The surface this binder covers on the phage protein Gp37/Gp68, from Eubacteriales, combines an exposed loop with a neighbouring helix and mixes hydrophobic, polar and charged side chains. The starting design is a 66-residue minibinder that lays two helices across it.

Target sequence, possibly one domain of the protein: MATWNPWHGCRKISPGCLNCYVYRRDAEFGKDSSIIARTSRFDLPVKRNRKGIYKLQTDEGTVYTCMTSDFFVEEADEWRPEAWRMIRERGDLHFVIITKRIHRFQVGLPKDWGEGYDNVTICCTCENQNRADYRLPIFLNLPIRHRTLIHEPMLERIEIRRYLATGLIEQVTCGGESGPEARICDYAWILDTMQQCVEYDVPFWFKQTGAKFKKGNRIYHIERKDQMNQAEKAGVNYRYERNIIK

Starting design: MTELERLVERFAEVDPETSEILRIYKRAAEEGTPQQERMALSILVFHLEFLARNFAEIVETAREEA

Predicted starting complex, target first:
């Protein structure tokens, strides 16, 4: 699995940001996560070793992009055009971009974007119903070739049938919240989302439980190392592909 | 200035998200490609639809509580 973080830091803009891991970790080192800056790995996709071989390689071809920030954050407006150019140069890789800022999608978009680059998946985060009803109409009307949806952290039951009915969403992923102050992820919400996905024949992946997981009347504290395995054991996945969300 | 533009400006005074969306649209209209302008306009329209529905729900809830 490969990750590329061209810039770091983010402003909190939605309910899922409340217990953000990046903010917690940066605070432990006296850093302000709201200061957004390019990283030393900004040009990683096009960097080559001494033999002229690209340093960024992956057996599965998938690169999770901008995981400690948001690709569409405002400060990146001046950097994003070059990031798009590097993505285009590396057509042999598939870049997955998870965002809470779909409303800024067009800012700095390349002139050759057309209906979307084949090697780019945009994954729209929707933590609750309010964000789904705001972001998904925007998302579904943009020229994007590969669309996925993620409820991570999933904060309530989310009704998405009308959006799935469009046929434009290729996979839905659910996950709980991490950390010591994690909000509850309820198994009932996972099952309901799975049923919605099966109804419209859309791949569904229960990625991980989060740290605080409710099943019926019981609440379980699940250590980070077990959260993915416990979700897999639930046996609720439907036609999913792991290489979209890793 | 059209009546729609005046309404959008009033929403922007009280809603930071509307203010940002309007700035993005204005910049796309002035400096963007035709595709960028169309996308920015589409986003503004969906944003305003969402606000209008939220506002209607707030009013309906207030009437039910009275």
């Amino acid at each position: 699995m490969a990750t590329w973080n061209p810039w770091h830091g983010c402003r909190k803009i939605s309910p899922g940001c409340l217990n953000c891991y990046v903010y917690r970790r940066d605070a432990e080192f006296g850093k302000d996560s709201s200061i957004i800056a390019r990283t030393s790995r900004f040009d990683l996709p096009v960097k080559r070793n001494r033999k002229g071989i690209y340093k960024l390689q992956t057996d599965e071809g998938t690169v999770y992009t901008c995981m400690t920030s948001d690709f569409f954050v405002e400060e990146a407006d001046e950097w994003r055009p070059e990031a798009w150019r590097m993505i285009r140069e590396r057509g042999d890789l598939h870049f997955v971009i998870i965002t809470k800022r779909i409303h800024r999608f067009q800012v700095g978009l390349p002139k050759d974007w057309g209906e979307g680059y084949d090697n780019v998946t945009i994954c729209c985060t929707c933590e609750n119903q309010n964000r789904a009803d705001y972001r998904l109409p925007i998302f579904l009307n943009l020229p994007i070739r590969h669309r996925t949806l993620i409820h991570e952290p999933m904060l309530e039951r989310i009704e998405i049938r009308r959006y799935l009915a469009t046929g434009l969403i290729e996979q839905v992923t659910c996950g709980g919240e991490s950390g010591p102050e994690a909000r509850i992820c309820d198994y009932a919400w996972i099952l309901d989302t799975m049923q919605q996905c099966v109804e419209y024949d859309v791949p569904f992946w229960f990625k991980q439980t989060g740290a605080k997981f409710k099943k019926g009347n019981r609440i379980y504290h699940i250590e980070r190392k077990d959260q993915m395995n416990q979700a897999e054991k639930a046996g609720v996945n439907y036609r999913y592909e792991r290489n979209i969300i890793k | 200035m059209t009546e729609l533009e005046r309404l959008v400006e009033r929403f922007a005074e009280v809603d930071p998200e509307t203010s940002e969306i309007l700035r993005i649209y204005k910049r796309a209209a002035e400096e963007g490609t035709p595709q960028q302008e169309r996308m920015a306009l589409s986003i503004l329209v969906f944003h305003l639809e969402f606000l209008a529905r939220n506002f209607a729900e707030i009013v309906e809830t207030a009437r039910e509580e009275a």

The structures and binding outcomes here are all computed, with no affinity measurements behind them.

The binder's first helix meets target H103, R104, V107 and R131. Its second runs from the target loop around Q106 and L109 to the helix bearing Y134, I138 and N141. Mutations always refer to the binder, and each trial is compared with the working design, the best one up to that point.

Under E20Y, in trial 1, the interface is predicted to become weaker. Binder E20 forms a salt bridge with target R104 and a hydrogen bond with H103, despite lying near the like-charged E74. Tyrosine cannot supply that charge, and the binder docks differently, with Y20 against target L191 and hydrogen-bonded to Q195. The starting design stays.

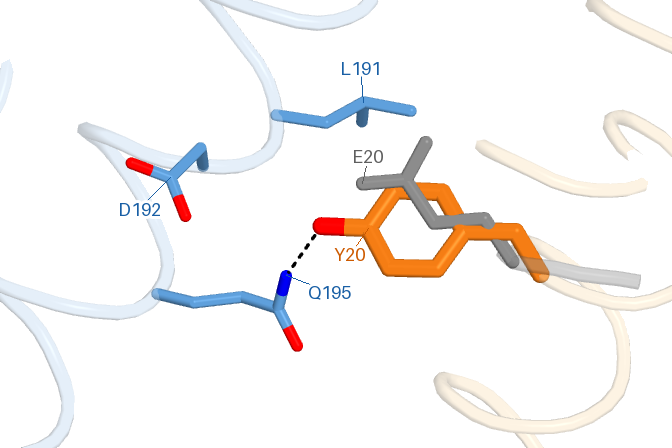
E20Y near target L191, D192 and Q195, with the old binder laid onto the new pose; close-ups show the old side chain in gray, the new in orange and target residues in blue. These views use one predicted model apiece and draw its polar contacts as dashes; the text goes by what most predictions agree on, which may be fewer bonds.

For the E17L and F50W variant of trial 2, predicted binding strength grows. Position 17, on the first helix, trades a salt bridge with target R131 for leucine contacts with H103 and Y134. On the second helix, W50 keeps the phenylalanine's contact with Y134 but not with D133. Binder F46 also shifts from N141 toward Y134, while Q36 loses its hydrogen bond to the L109 backbone. More hydrophobic cover around Y134 may explain the gain, though neither mutation is isolated. Both enter the working design.

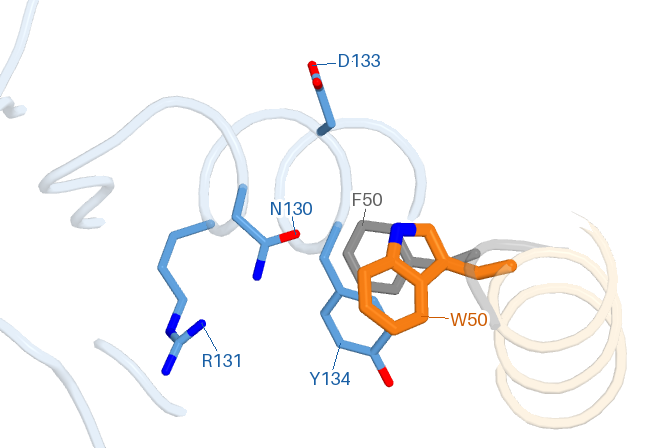
F50W with target N130, R131, D133 and Y134.

In trial 3, with R10A, I21V and I43T, the modelled interaction is strengthened. Position 10 has no steady target contact before or after, and position 21 only grazes H103 and Y134 either way. T43, on the second helix, meets H103 and I138 as isoleucine did, while binder F46 returns from Y134 to N141. A small, partly polar threonine may suit a site between a histidine and an isoleucine, but the contacts offer no clear explanation. All three are carried forward.

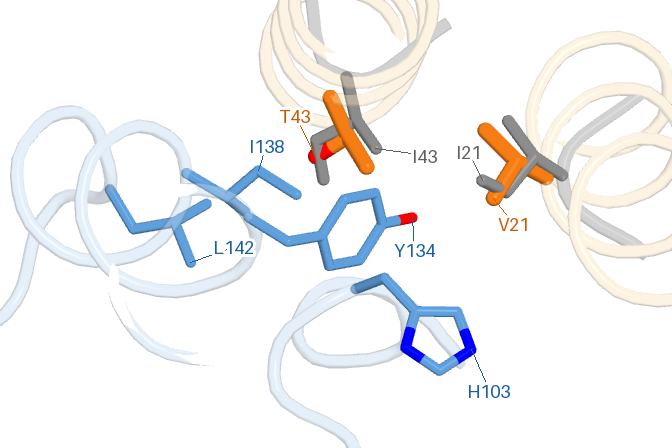
I43T and I21V with target H103, Y134, I138 and L142.

In our computational screen, trial 4's I24Y, M39S and H47F are predicted to weaken binding sharply, leaving no reliable placement of the binder. In the working design, I24 rests on target R104 and V107, M39 nestles among F105, Q106, L109, L142 and P143, and H47 both touches and hydrogen-bonds to Y134. Serine is too short to fill the methionine's space, phenylalanine cannot make the hydrogen bond, and tyrosine adds bulk. Any of these could be responsible, and none is kept.

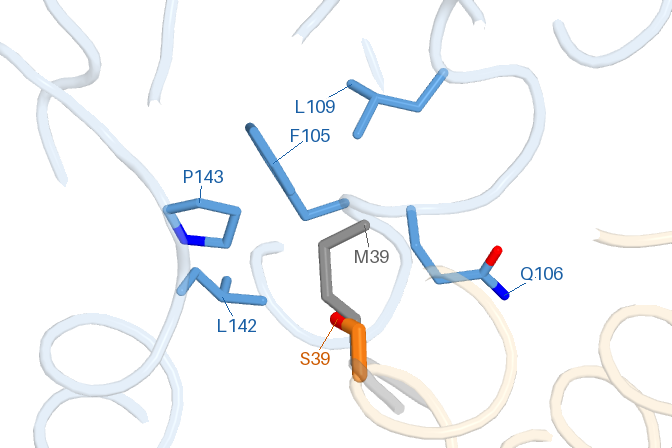
M39S laid onto the earlier pose, with target F105, Q106, L109, L142 and P143.

Trial 5, with L17E, H47N and N54V, yields a binder expected to grip much less firmly, and its pose shifts. Positions 17 and 47 both leave target Y134: E17 pairs with K215 near the like-charged D186, and N47 hydrogen-bonds to Y187 and K215. Position 54 goes from brushing N130 to brushing R218. The starting design holds its site with E17, so that glutamate alone seems an unlikely cause of the move. The set is dropped.

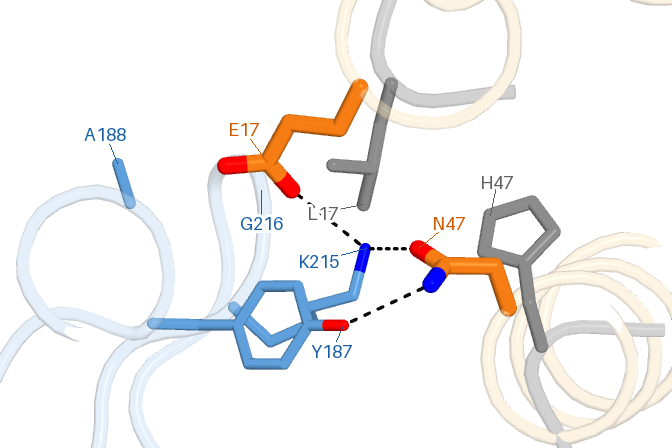
L17E and H47N with target Y187, A188, K215 and G216, the old binder laid onto the new pose.

Versus the working design, trial 6's I24E and F46D variant is predicted to bind far worse. E24 keeps contact with target V107 and gains a salt bridge with R104, but sits near the acidic E74 and D77. D46 hydrogen-bonds to N141, while binder S42 loses its own bond to that residue. The aspartate also puts a charge against the nonpolar P137 and I138, where phenylalanine lay. The new polar contacts probably fail to repay the repulsion and lost hydrophobic burial, and both mutations are discarded.

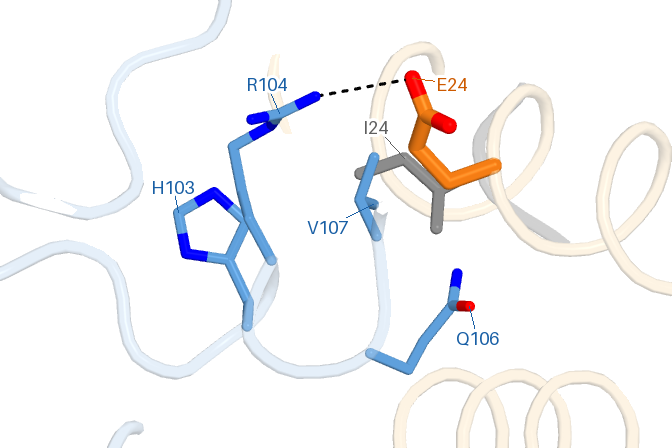
I24E with target H103, R104, Q106 and V107.

Under E20A, A40K and F46Y, in trial 7, the computed interface becomes much weaker, with no dependable pose. A20 cannot make the glutamate's bonds to target H103 and R104. K40 puts a long, charged chain where a methyl group meets Q106, and Y46 adds a hydroxyl to the ring lying on P137 and I138. Their effects cannot be separated, and the working design stands.

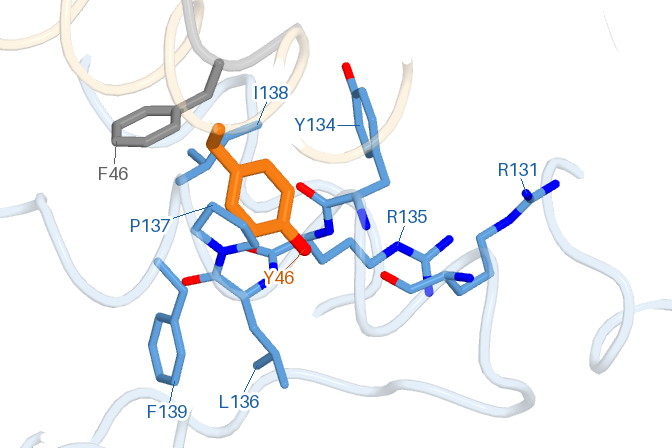
F46Y laid onto the earlier pose, with target R131 and Y134 through F139.

For the T2S variant of trial 8, predicted binding strength persists at about the same level. Neither residue, at the binder's N-terminal end, makes steady contact with the target, so losing a methyl group plausibly matters little. T2 stays.

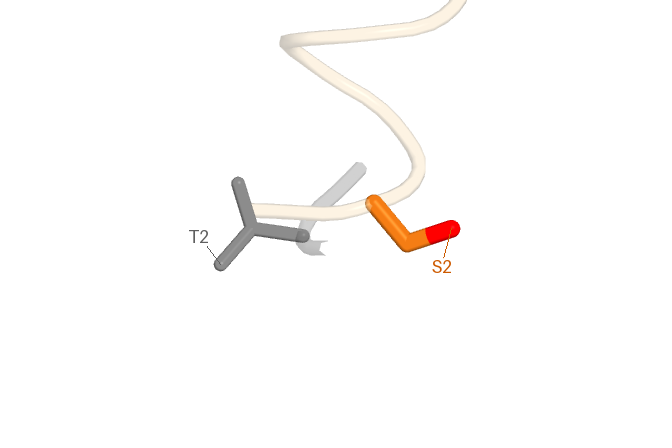
T2S, with no target residue close enough to draw.

In trial 9's F55W variant, the modelled interaction is roughly preserved. This position, late in the second helix, does not engage the target with either ring, so the larger one adds no evident binding surface. F55 stays.

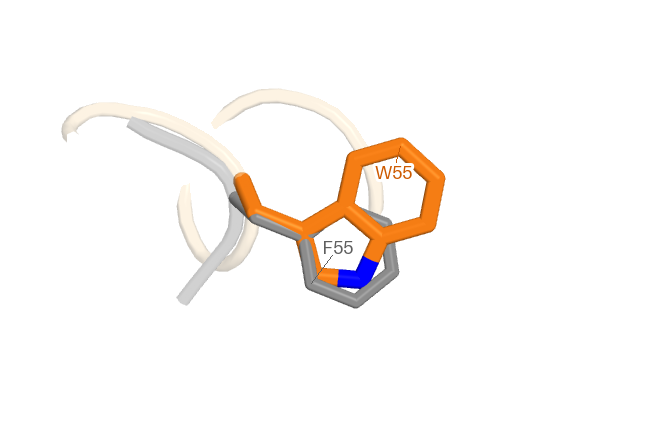
F55W with the old binder laid onto the new pose and no target residue close enough to draw.

In trial 10, Q36E is predicted to weaken binding. Near the start of the second helix, Q36 now lies against target Q106 and hydrogen-bonds to its backbone. Glutamate only skims Q106 and L109, and binder T33 loses contact with K111, although I24 gains one with Q106. With the size nearly unchanged, the likely cause is replacing an amide, which can donate a hydrogen bond, with a carboxylate, which cannot. Q36 is retained.

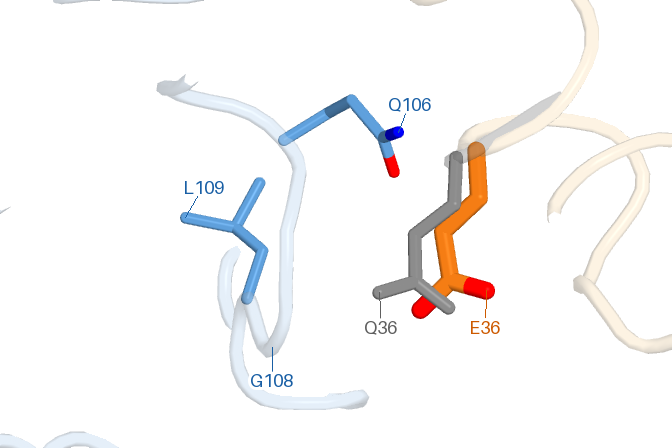
Q36E with target Q106, G108 and L109.

D15H, in trial 11, yields a binder expected to grip more firmly. Neither residue at this first-helix position contacts the target steadily. Nearby, however, binder E13 gains a salt bridge with target R131 and V14 settles against Y134, while W50 loses contact with N130. The benefit appears indirect, perhaps a small adjustment of this stretch of the binder. H15 joins the working design.

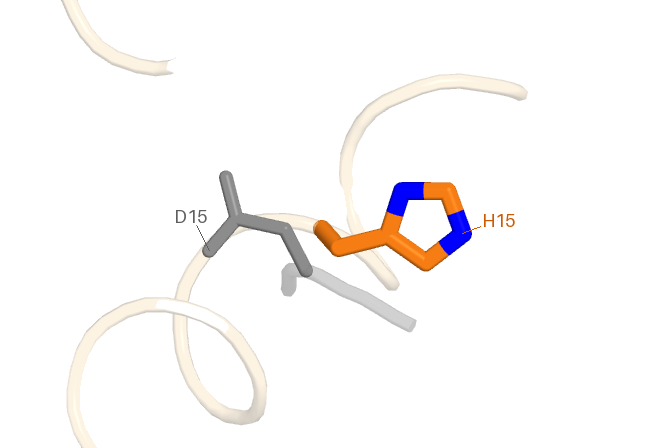
D15H with the old binder laid onto the new pose and no target residue close enough to draw.

Versus the working design, trial 12's I24F is predicted to bind far worse. The ring keeps target V107 but exchanges R104 for Q106. Binder E20 loses its hydrogen bond to H103, Q36 its bond to the Q106 backbone, and T33 its contact with K111. New W50 contacts with N130 and D133 do not compensate. The ring seems to unseat the binder from the target loop, suggesting that shape matters here as well as hydrophobicity. I24 stays.

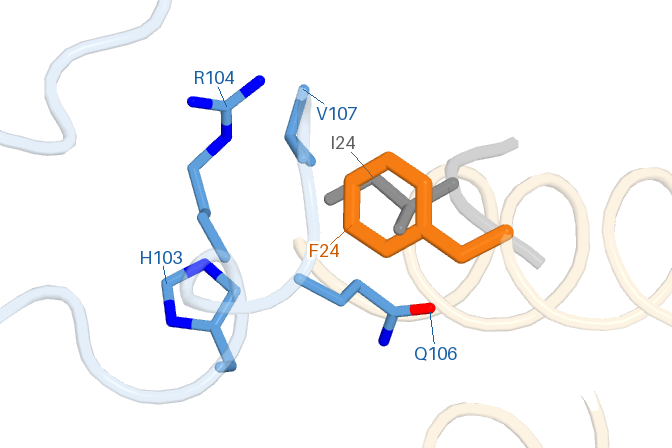
I24F with target H103, R104, Q106 and V107.

Under I24P, M39I and T43F, in trial 13, the interface is predicted to become much weaker, and the binder adopts another pose. Position 24 moves from target R104 and V107 to I138, and position 39 leaves its pocket for L168. Position 43 abandons H103 and I138 for P137, L140, R162, Y163 and T166. Proline may distort the first helix, while branching at 39 or bulk at 43 may spoil the original fit. None is adopted.

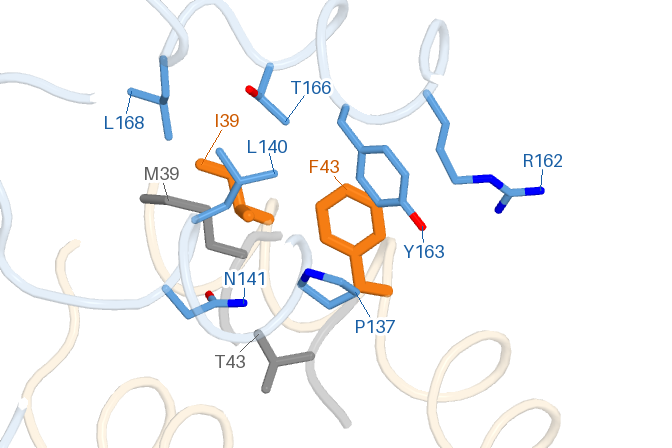
M39I and T43F with target P137, L140, N141, R162, Y163, T166 and L168, the old binder laid onto the new pose.

For trial 14's L17F and Q36L variant, computed binding strength shrinks greatly, and no trustworthy pose emerges. L17 now fits among target I13, H103 and Y134, where a rigid ring may be too large. Leucine at 36 cannot make the side-chain hydrogen bond to the Q106 backbone. Either could contribute, and both are dropped.

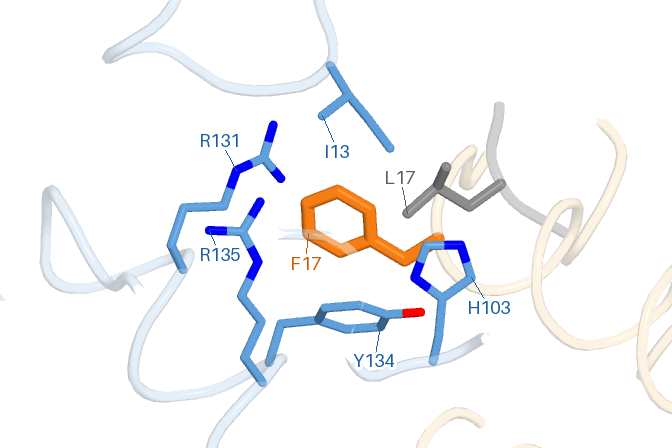
L17F laid onto the earlier pose, with target I13, H103, R131, Y134 and R135.

In trial 15, with A40L, T43Q and F46Y, the modelled interaction is severely weakened, and the binder's placement is uncertain. All three enlarge second-helix side chains already touching the target: A40 at Q106, T43 at H103 and I138, and F46 at P137, I138 and N141. Crowding is plausible, but no one mutation can be blamed. The working design is unchanged.

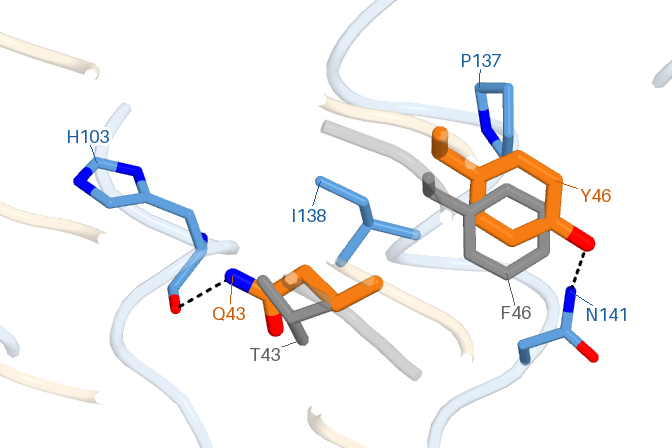
F46Y and T43Q with target H103, P137, I138 and N141.

Trial 16 applies E20Y to the current working design, and our screen predicts much weaker binding. This time no convincing pose is found at all. As in trial 1, the mutation removes the carboxylate that engages target H103 and R104, and the intervening mutations do not make up for it. E20 stays.

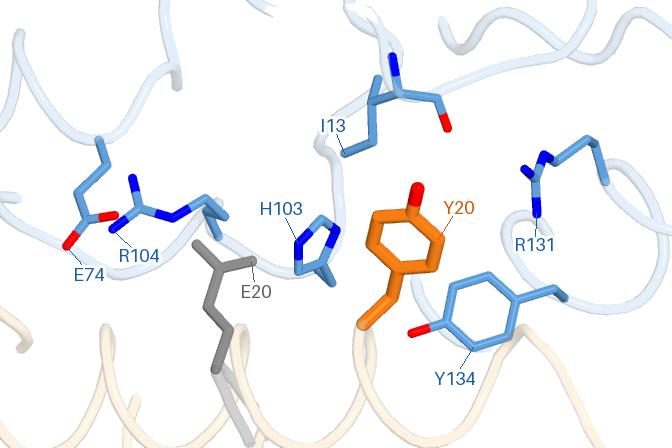
E20Y laid onto the earlier pose, with target I13, E74, H103, R104, R131 and Y134.

E20H, in trial 17, yields a binder expected to grip far less firmly, again without a reliable pose. Histidine can form hydrogen bonds but offers no negative charge to target R104. Together with the tyrosine results, this suggests that the glutamate's charge and shape outweigh any repulsion from E74. The mutation is not kept.

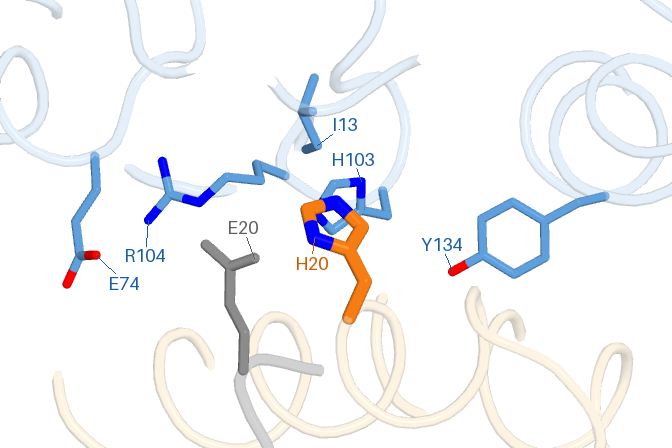
E20H laid onto the earlier pose, with target I13, E74, H103, R104 and Y134.

Versus the working design, trial 18's Q36M and H47Y variant is predicted to bind worse. M36 gives up the hydrogen bond to the Q106 backbone and only brushes target Q106, G108 and L109. Y47 has no steady target contact, whereas histidine touches and hydrogen-bonds to Y134. Binder W50 gains contacts with N130 and D133, and E13 sits less closely against R131. The two lost hydrogen bonds are a likely cost, and neither mutation is adopted.

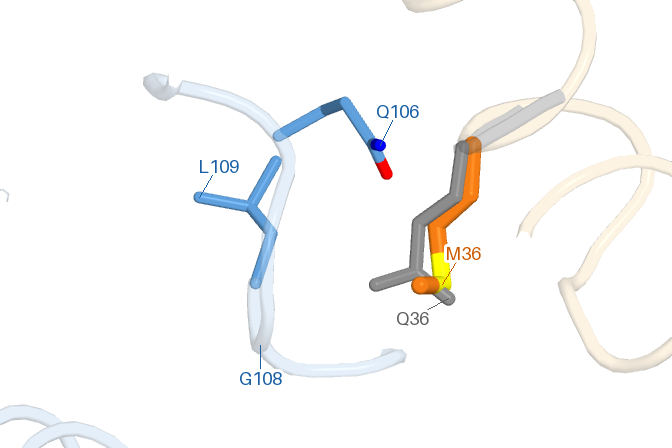
Q36M with target Q106, G108 and L109.

The best design overall is the one from trial 11, carrying R10A, D15H, E17L, I21V, I43T and F50W. It is predicted to bind far better than the start, with a confidently modelled interface.

Final design: MTELERLVEAFAEVHPLTSEVLRIYKRAAEEGTPQQERMALSTLVFHLEWLARNFAEIVETAREEA

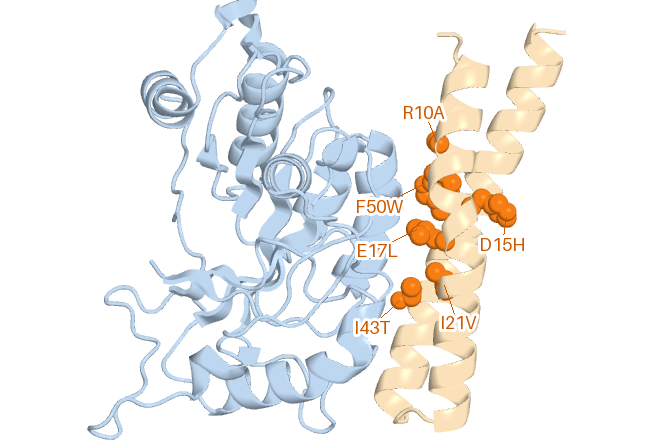
The whole final complex, with the target in pale blue, the binder in pale orange and side chains that differ from the start as orange spheres.

The predictions favor a binder that holds both the target loop and the helix around Y134. At the loop, single mutations give the clearest guidance: glutamate at binder position 20 for target H103 and R104, a compact aliphatic isoleucine at 24 for R104 and V107, and glutamine at 36 for the Q106 backbone. Around target Y134, the favored design places binder V14, L17, H47 and W50, with E13 pairing with target R131 and H15 apparently helping indirectly.

Evidence from combined mutations is less certain, but favors a long, flexible methionine at 39 for the pocket around target F105, L109 and L142, small residues at 40 and 43, and phenylalanine at 46 over P137 and I138. The predictions argue against rings at 20 and 24, loss of the amide at 36 and, more tentatively, acids at 24 and 46, added bulk at 40 and 43, or replacing H47. The conservative changes tried away from the interface, at 2 and 55, bring no predicted gain.